A phenylalanine on one of the target's strands is the landmark of this site, with a methionine and a valine following it, helices nearby, and an acidic tail at the end of the chain. The target is a head-to-tail stopper protein, and the binder is a 125-residue nanobody. Every structure here is a prediction, and every change in binding is judged by computation rather than by experiment.

Target sequence: MNAVVRKARKKPVDIEFMVWPGGAASATPVINWVLEMGGTARWREADATLPELITIDTLEGTMQASPGDVIIRGVEGEFYPCKPGIFRKTYDILEED

Starting nanobody: QVQLQESGGGLVQPGGSLRLSCAASGFTVSNALMGWFRQAPGKEREFVAASIEQLGFTNYADSVKGRFTISTDNAKNTVYLQMNSLNSGDTAVYYCAAGPILRSRSSSPESYAYWGQGTQVTVSS

In silico complex, binder last:
Amino acid sequence: MNAVVRKARKKPVDIEFMVWPGGAASATPVINWVLEMGGTARWREADATLPELITIDTLEGTMQASPGDVIIRGVEGEFYPCKPGIFRKTYDILEED
Amino acid sequence: QVQLQESGGGLVQPGGSLRLSCAASGFTVSNALMGWFRQAPGKEREFVAASIEQLGFTNYADSVKGRFTISTDNAKNTVYLQMNSLNSGDTAVYYCAAGPILRSRSSSPESYAYWGQGTQVTVSS
């Protein structure tokens, strides 16, 4: 018997996020946030083949974000991108009253 | 260059309705934190409502929940504040504001980098 497809439901957990609309100036808060969390990040300007992006490196791995991405920090400190449309469907934004 | 221009203020009787508009240029409103604040004479500027259109986020001050609705027309790059069931406590200059989508709270004026000139709303019998 090989592996089979099984189902699970994710436990609800709070995450942190920022949105990067693109541009070097708007990348600075993202880079600072990643530094606060013990990772490294850099903005890379567009070249002939790729648009601009932010690269984030942590112990959990490397990720890249494109302009307009929601950048999520998960519960284990991992960073991952999410398209704003997907974020809208899958997250509620929490704020203290 | 970023600019915000409010319009739609005026004199209205208690219980009446108004819709304020905030036309934006120099950025796309759906990609920003958009807010409405108001200031009555002799008072501090207070939070009214905020939205992040692309993320489906809205927030309202308790004093306006259920009466005011923030919305966006992307084709016109314009944010609206529909104000219903107005009372004398709603009399103020209303300001549109815009800011980046950061970890800051939407109700804090410090979250907003750009502000309009304001439009007067007066509720009187």

Residues are numbered sequentially along each chain, with no antibody numbering scheme, and mutations always refer to the binder. At the start, the binder's CDR2 loop places Leu55 against the target's Phe17, Pro84, Phe87 and Ile93, and Phe57 against Ile93 and Glu95. In CDR3, Ile101 makes a backbone hydrogen bond with the target's Val19, Leu102 rests on Met18 and Pro29, Arg103 forms a salt bridge with Glu36, and Arg105 and Ser106 hold the acidic tail. This design is the first lead, and each mutant is built on and compared with the current lead.

The first mutant, L55Q/F57L/I101R, underperforms in silico by a wide margin. It has no reliable pose, so only the old contacts can guide us. Polar glutamine replaces the leucine in the target's Phe17/Phe87 patch, the ring over Ile93 disappears, and charged arginine replaces the isoleucine against Val19. Any of these could disrupt nonpolar packing.

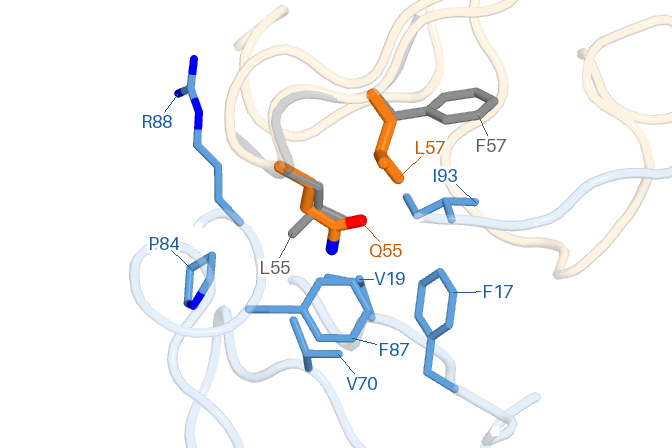
L55Q/F57L laid onto the earlier pose near the target's Phe17, Phe87 and Ile93, with old side chains gray, new ones orange and target residues blue. Here and below, any dashes link polar atoms that lie close in one sampled model; the text counts only contacts that most of the models share.

With Q54E/F57N/S106R, computed binding goes down sharply, and again the binder cannot be placed with confidence. Gln54 had rested on the target's Pro84, Phe57 on Ile93 and Glu95, and Ser106 had hydrogen-bonded to Glu95. Arginine might seem a natural partner for that glutamate, but any benefit fails to rescue this combination.

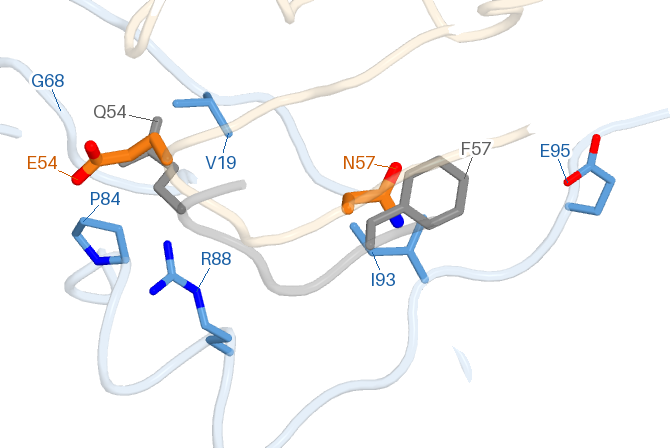
Q54E/F57N with the target's Pro84, Arg88, Ile93 and Glu95.

Q54R/F57L/S106H brings a large predicted loss. The same positions receive different side chains, and no trustworthy pose emerges. All the mutants so far remove Phe57, which makes its ring a suspect, although the accompanying mutations could equally be responsible.

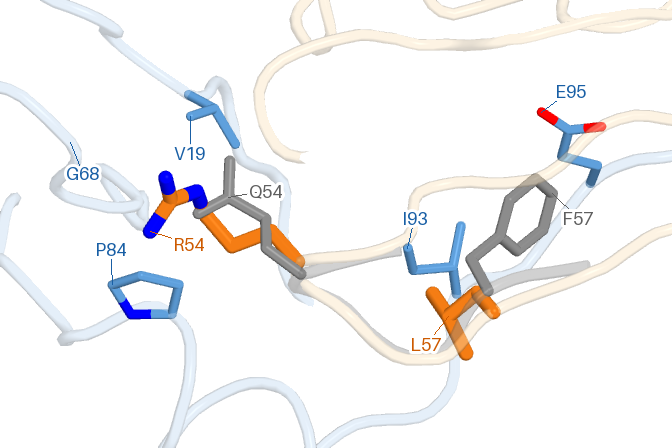
Q54R/F57L laid onto the earlier pose beside the target's Pro84, Ile93 and Glu95.

L102V, a single mutation in CDR3, underperforms in silico. Leu102 had reached the target's Met18 and Pro29, and the shorter valine may fall short of them. The new pose is too uncertain to check that idea.

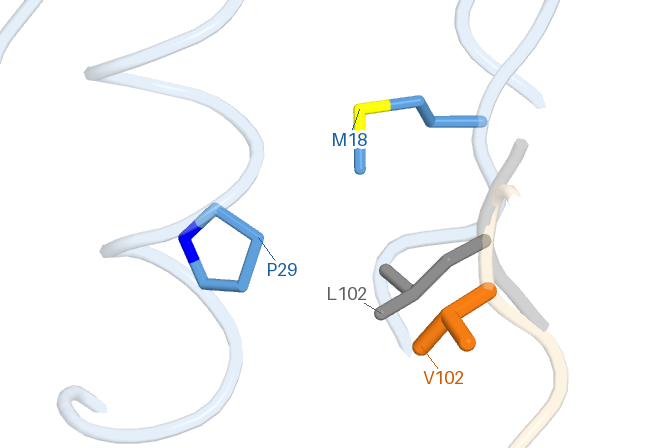
L102V near the target's Met18 and Pro29.

Q54S gives a predicted gain and becomes the current lead. Where glutamine lay against the target's Pro84, serine only grazes Pro84 and Arg88. Meanwhile CDR1 comes into play, with Phe27 and Ala32 on the target's Pro21 and Asn31 on Gly68. CDR3 also slips by a residue: Pro100 now pairs with the backbone of Val19, Ile101 covers Met18 and Pro29, and Leu102 meets Phe17. The smaller side chain may leave room for this new seating.

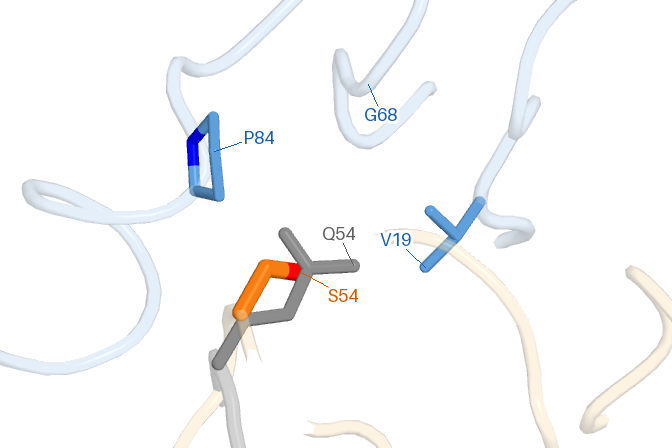
Q54S with the target's Val19, Gly68 and Pro84.

Computed binding goes down with S54T/L102S/R103Q. Threonine makes the same faint contacts as serine, but Ser102 gives up the packing on the target's Phe17, and Gln103 loses both Trp33 and the salt bridge to Glu36. The binder shifts, and CDR1 loses contacts with Pro21 and Gly68. Removing nonpolar surface and a charge pair from CDR3 plausibly accounts for the loss.

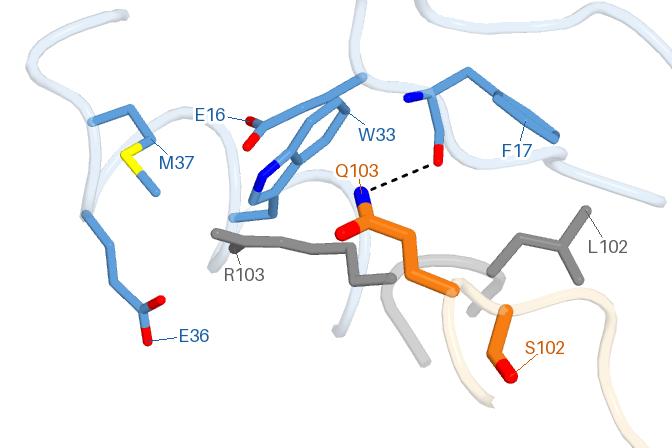
R103Q/L102S near the target's Phe17, Trp33 and Glu36.

P100L/I101V/L102V leaves computed binding about level, so the lead stays. Leu100 trades proline's contacts with the target's Val19 and Pro29 for packing on Pro21 and Ser26, while the binder's Ala32 leaves Pro21. Both valines keep their predecessors' partners, suggesting that smaller nonpolar side chains suffice here.

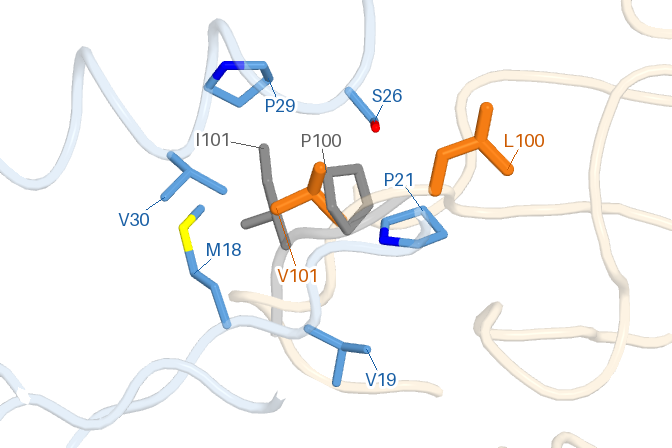
P100L/I101V among the target's Met18, Pro21, Ser26 and Pro29.

I101V/L102V/S104G outperforms the current lead in silico and replaces it. Val101 moves from the target's Met18 toward Pro21 and Ser26 while keeping Pro29. Val102 leaves Phe17 to pack on Val19 and hydrogen-bond to its backbone, and the binder's Phe27 and Ala32 release Pro21. Position 104 makes no lasting contact as either serine or glycine, so any contribution is probably through loop shape. The credit cannot be divided among the mutations from this mutant alone.

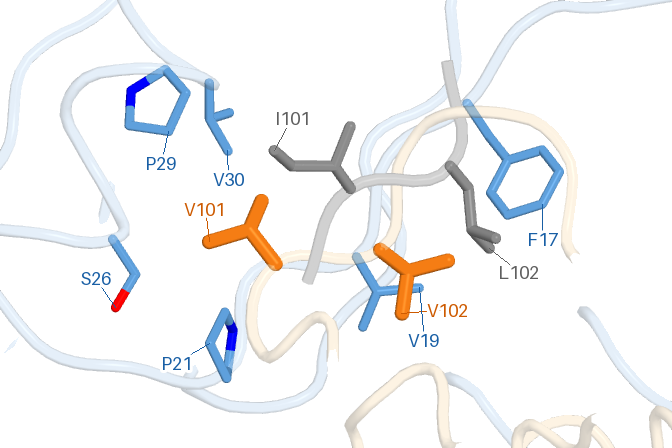
I101V/L102V near the target's Phe17, Val19, Pro21 and Pro29, with the old binder laid onto the new pose.

The reversion V102L produces a predicted loss. Leucine merely brushes the target's Phe17 and Met18, the backbone bond to Val19 is gone, and Val101 loses Pro21 and Pro29. New bonds from Arg103 to Glu36 and from Arg105 to Glu96 do not compensate. Valine's branching favors an extended backbone, which may suit pairing with a strand. Since leucine did better in the starting design, that preference evidently depends on the surrounding loop.

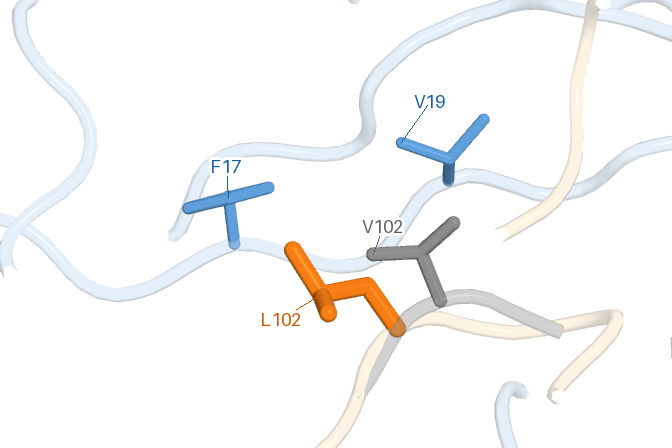
V102L beside the target's Phe17 and Val19.

For L55G/P100I/R105Q, computed binding falls steeply, and no dependable pose remains. Glycine removes the side chain that covered the target's Pro84, Phe87 and Ile93, while glutamine removes a positive charge beside Glu95. Pro100 had only skimmed Pro21. The emptied nonpolar patch is a likely cause, though it is not tested separately.

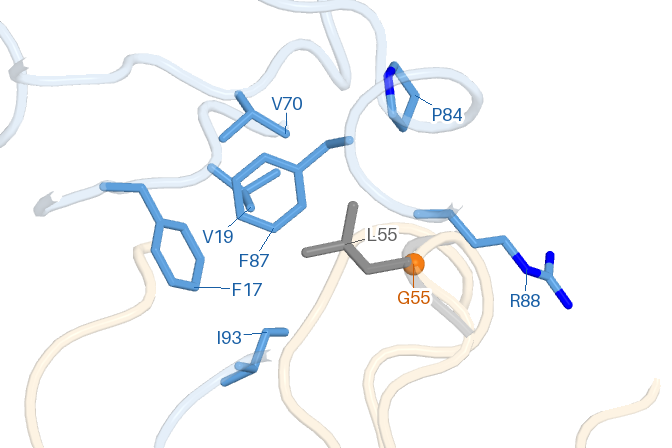
L55G laid onto the earlier pose, facing the target's Phe17, Pro84, Phe87 and Ile93.

N31A/G99A/P100L delivers a large predicted gain and becomes the current lead. Ala31 packs on the target's Val19 and Pro21, where asparagine had touched Pro21 and Gly68. Leu100 settles on Pro29, and Ala99, like the glycine before it, has no steady partner. The whole binder shifts: Thr28 packs on Pro21 and hydrogen-bonds to the target's Ser26, Ile52 reaches Phe17, and Leu55 leaves Ile93 for a pocket that includes Val19 and Val70. Val101 gives up Pro21 and Ser26. A better match of nonpolar surfaces is a reasonable explanation, but it belongs to the set, since P100L also appeared in a neutral mutant.

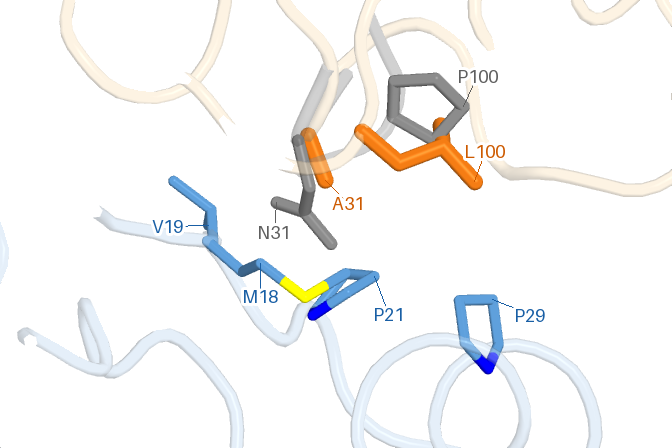
N31A/P100L with the target's Met18, Val19, Pro21 and Pro29, the old binder laid onto the new pose.

L55I underperforms in silico. Isoleucine keeps the target's Phe17, Pro84 and Phe87, but exchanges Val19 and Val70 for Ile93. The two side chains are isomers, so this points to shape: leucine branches farther from the backbone and seems to fit the pocket better.

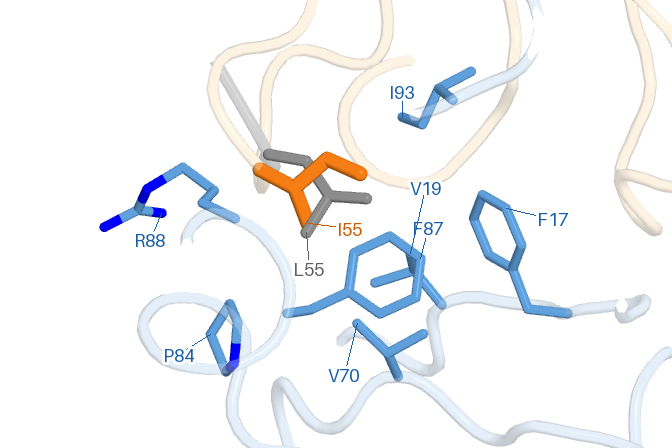
L55I among the target's Phe17, Val19, Val70, Phe87 and Ile93.

S111N makes no appreciable difference to computed binding and is not kept. Neither side chain at this CDR3 position stays in touch with the target. A salt bridge appears between the binder's Arg103 and the target's Glu36, without evident benefit.

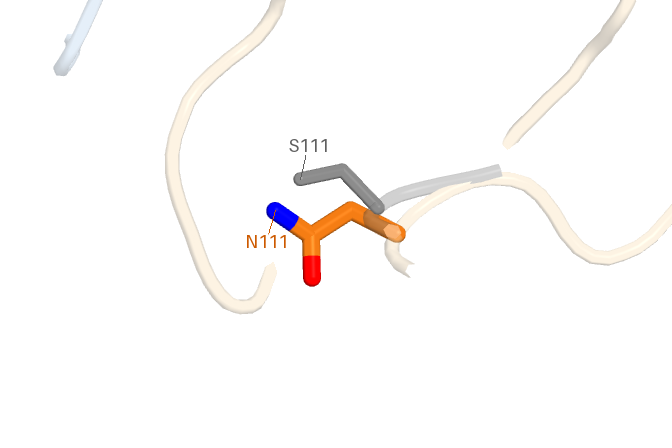
S111N, with no target residue close enough to be drawn.

A large predicted loss follows I52T/S54R/L100Y. Threonine drops isoleucine's contact with the target's Phe17. Arg54 lies against Val19 and Pro21, where serine hardly touched, and Tyr100 adds Met18 to the Pro29 contact. Elsewhere Asn59 gains a hydrogen bond to Glu95, but Leu55 loses Val70 and Ser106 loses a hydrogen bond to Leu94. The bulkier residues make new contacts yet may crowd the interface, with arginine bringing charge to a nonpolar surface.

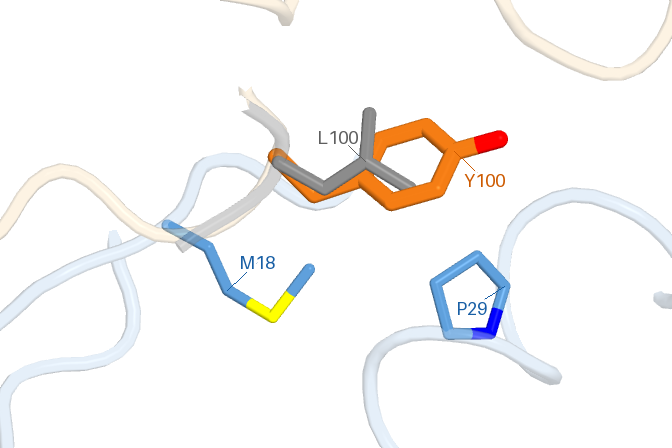
L100Y beside the target's Met18 and Pro29.

A31V/R105Y/S106Y performs on a par with the current lead in silico, and the lead is unchanged. Val31 keeps the target's Val19 and Pro21. Tyr105 lies along Leu94 through Asp97 as arginine did, but without the Asp97 salt bridge or the hydrogen bond to Glu96. Tyr106 preserves the backbone pairing with Leu94, adds packing from Ile93 to Glu95, and hydrogen-bonds to Glu95. The added aromatic surface may offset these losses and others at the binder's Thr28, Leu55 and Phe57.

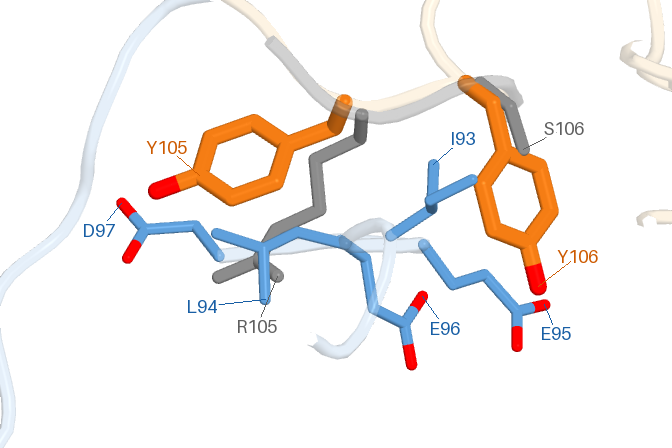
R105Y/S106Y along the target's tail from Ile93 to Asp97.

With S106D, computed binding goes down. The backbone pairing with the target's Leu94 survives, but serine's additional hydrogen bond to that residue is lost, and the new carboxylate sits close to Glu95. Since the much larger tyrosine was accommodated, charge repulsion is a likelier cause than size.

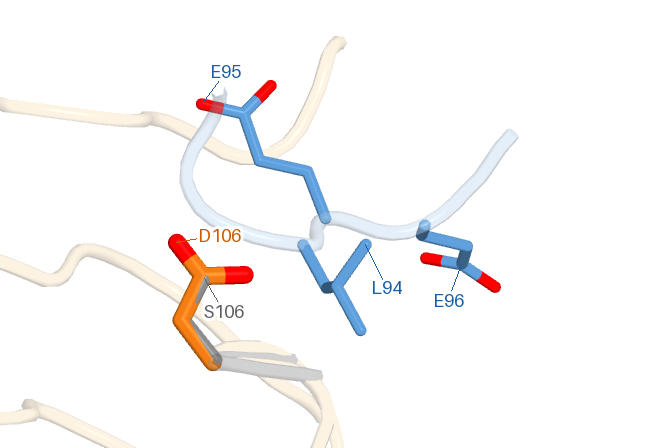
S106D next to the target's Leu94, Glu95 and Glu96.

F57D also registers a predicted loss. Aspartate still touches the target's Ile93, but where the ring lay across Glu95, like charges now face each other. Leu55 loses Val70, and Ser106 loses a hydrogen bond to Leu94. Both repulsion and the missing ring could contribute, and the latter would also fit the earlier losses involving leucine or asparagine here.

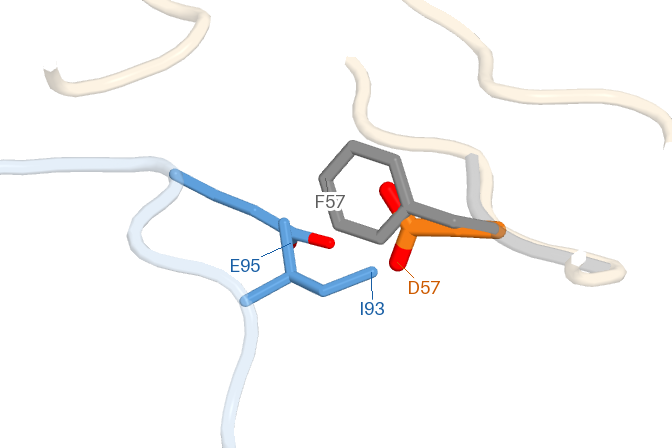
F57D with the target's Ile93 and Glu95.

N59S leaves computed binding essentially unchanged and is not adopted. Asparagine packed on the target's Glu95 and hydrogen-bonded to Glu96, whereas serine does both with Glu95. Either small polar side chain appears able to find a partner on the tail.

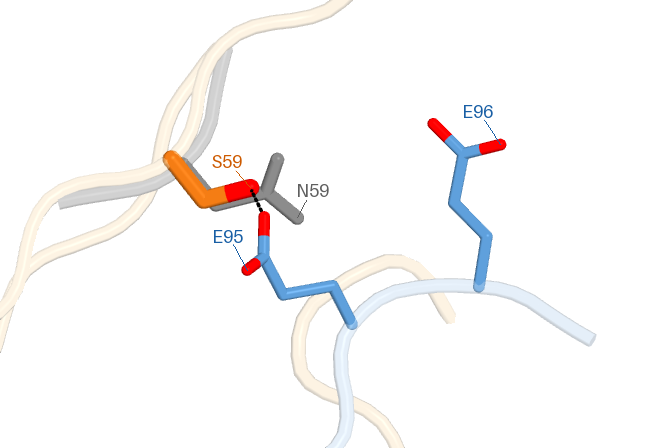
N59S near the target's Glu95 and Glu96.

The best design overall is the lead established by N31A/G99A/P100L, carrying N31A/Q54S/G99A/P100L/I101V/L102V/S104G relative to the start. It far outperforms the starting nanobody in silico, and its interface is predicted with confidence.

Final nanobody: QVQLQESGGGLVQPGGSLRLSCAASGFTVSAALMGWFRQAPGKEREFVAASIESLGFTNYADSVKGRFTISTDNAKNTVYLQMNSLNSGDTAVYYCAAALVVRGRSSSPESYAYWGQGTQVTVSS

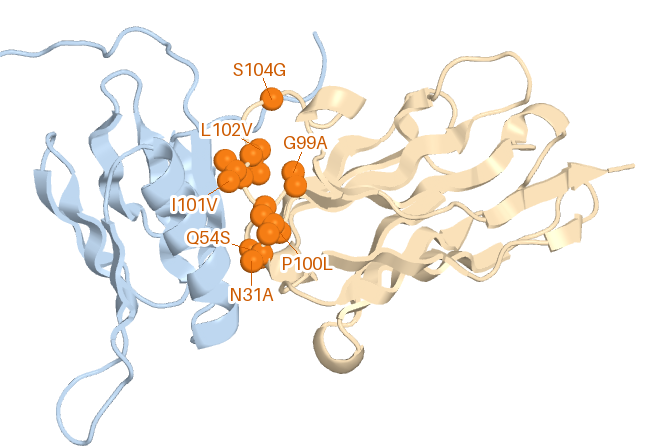
The whole final complex, with the target pale blue, the binder pale orange and side chains that differ from the start as orange spheres.

The predictions favor a binder that covers this target's nonpolar surface with closely fitting side chains. Leucine at binder position 55 suits the pocket of Phe17, Val19, Val70, Pro84 and Phe87 better than isoleucine does, with Ile52 also on Phe17 and the Phe57 ring over Ile93 and Glu95. Position 54 does best with a small serine. A small nonpolar residue at 31 covers Val19 and Pro21, supported by Thr28. In CDR3, Leu100 meets the target's Pro29, Val101 meets Met18 and Trp33, and Val102 pairs with the backbone of Phe17, while Arg103 forms a salt bridge with Glu16.

Along the acidic tail, the predictions favor backbone hydrogen bonds from binder positions 106 and 107 to Leu94 and Glu95. Side chains there have more freedom: Arg105 pairs with the target's Asp97, but tyrosines at 105 and 106 are tolerated together, as is serine at 59. The things to avoid are negative charge at 57 or 106, close to Glu95, and, on the weaker evidence of combined mutations, bulky charged residues at 54 or stripping the nonpolar side chains from 52, 55 and 102.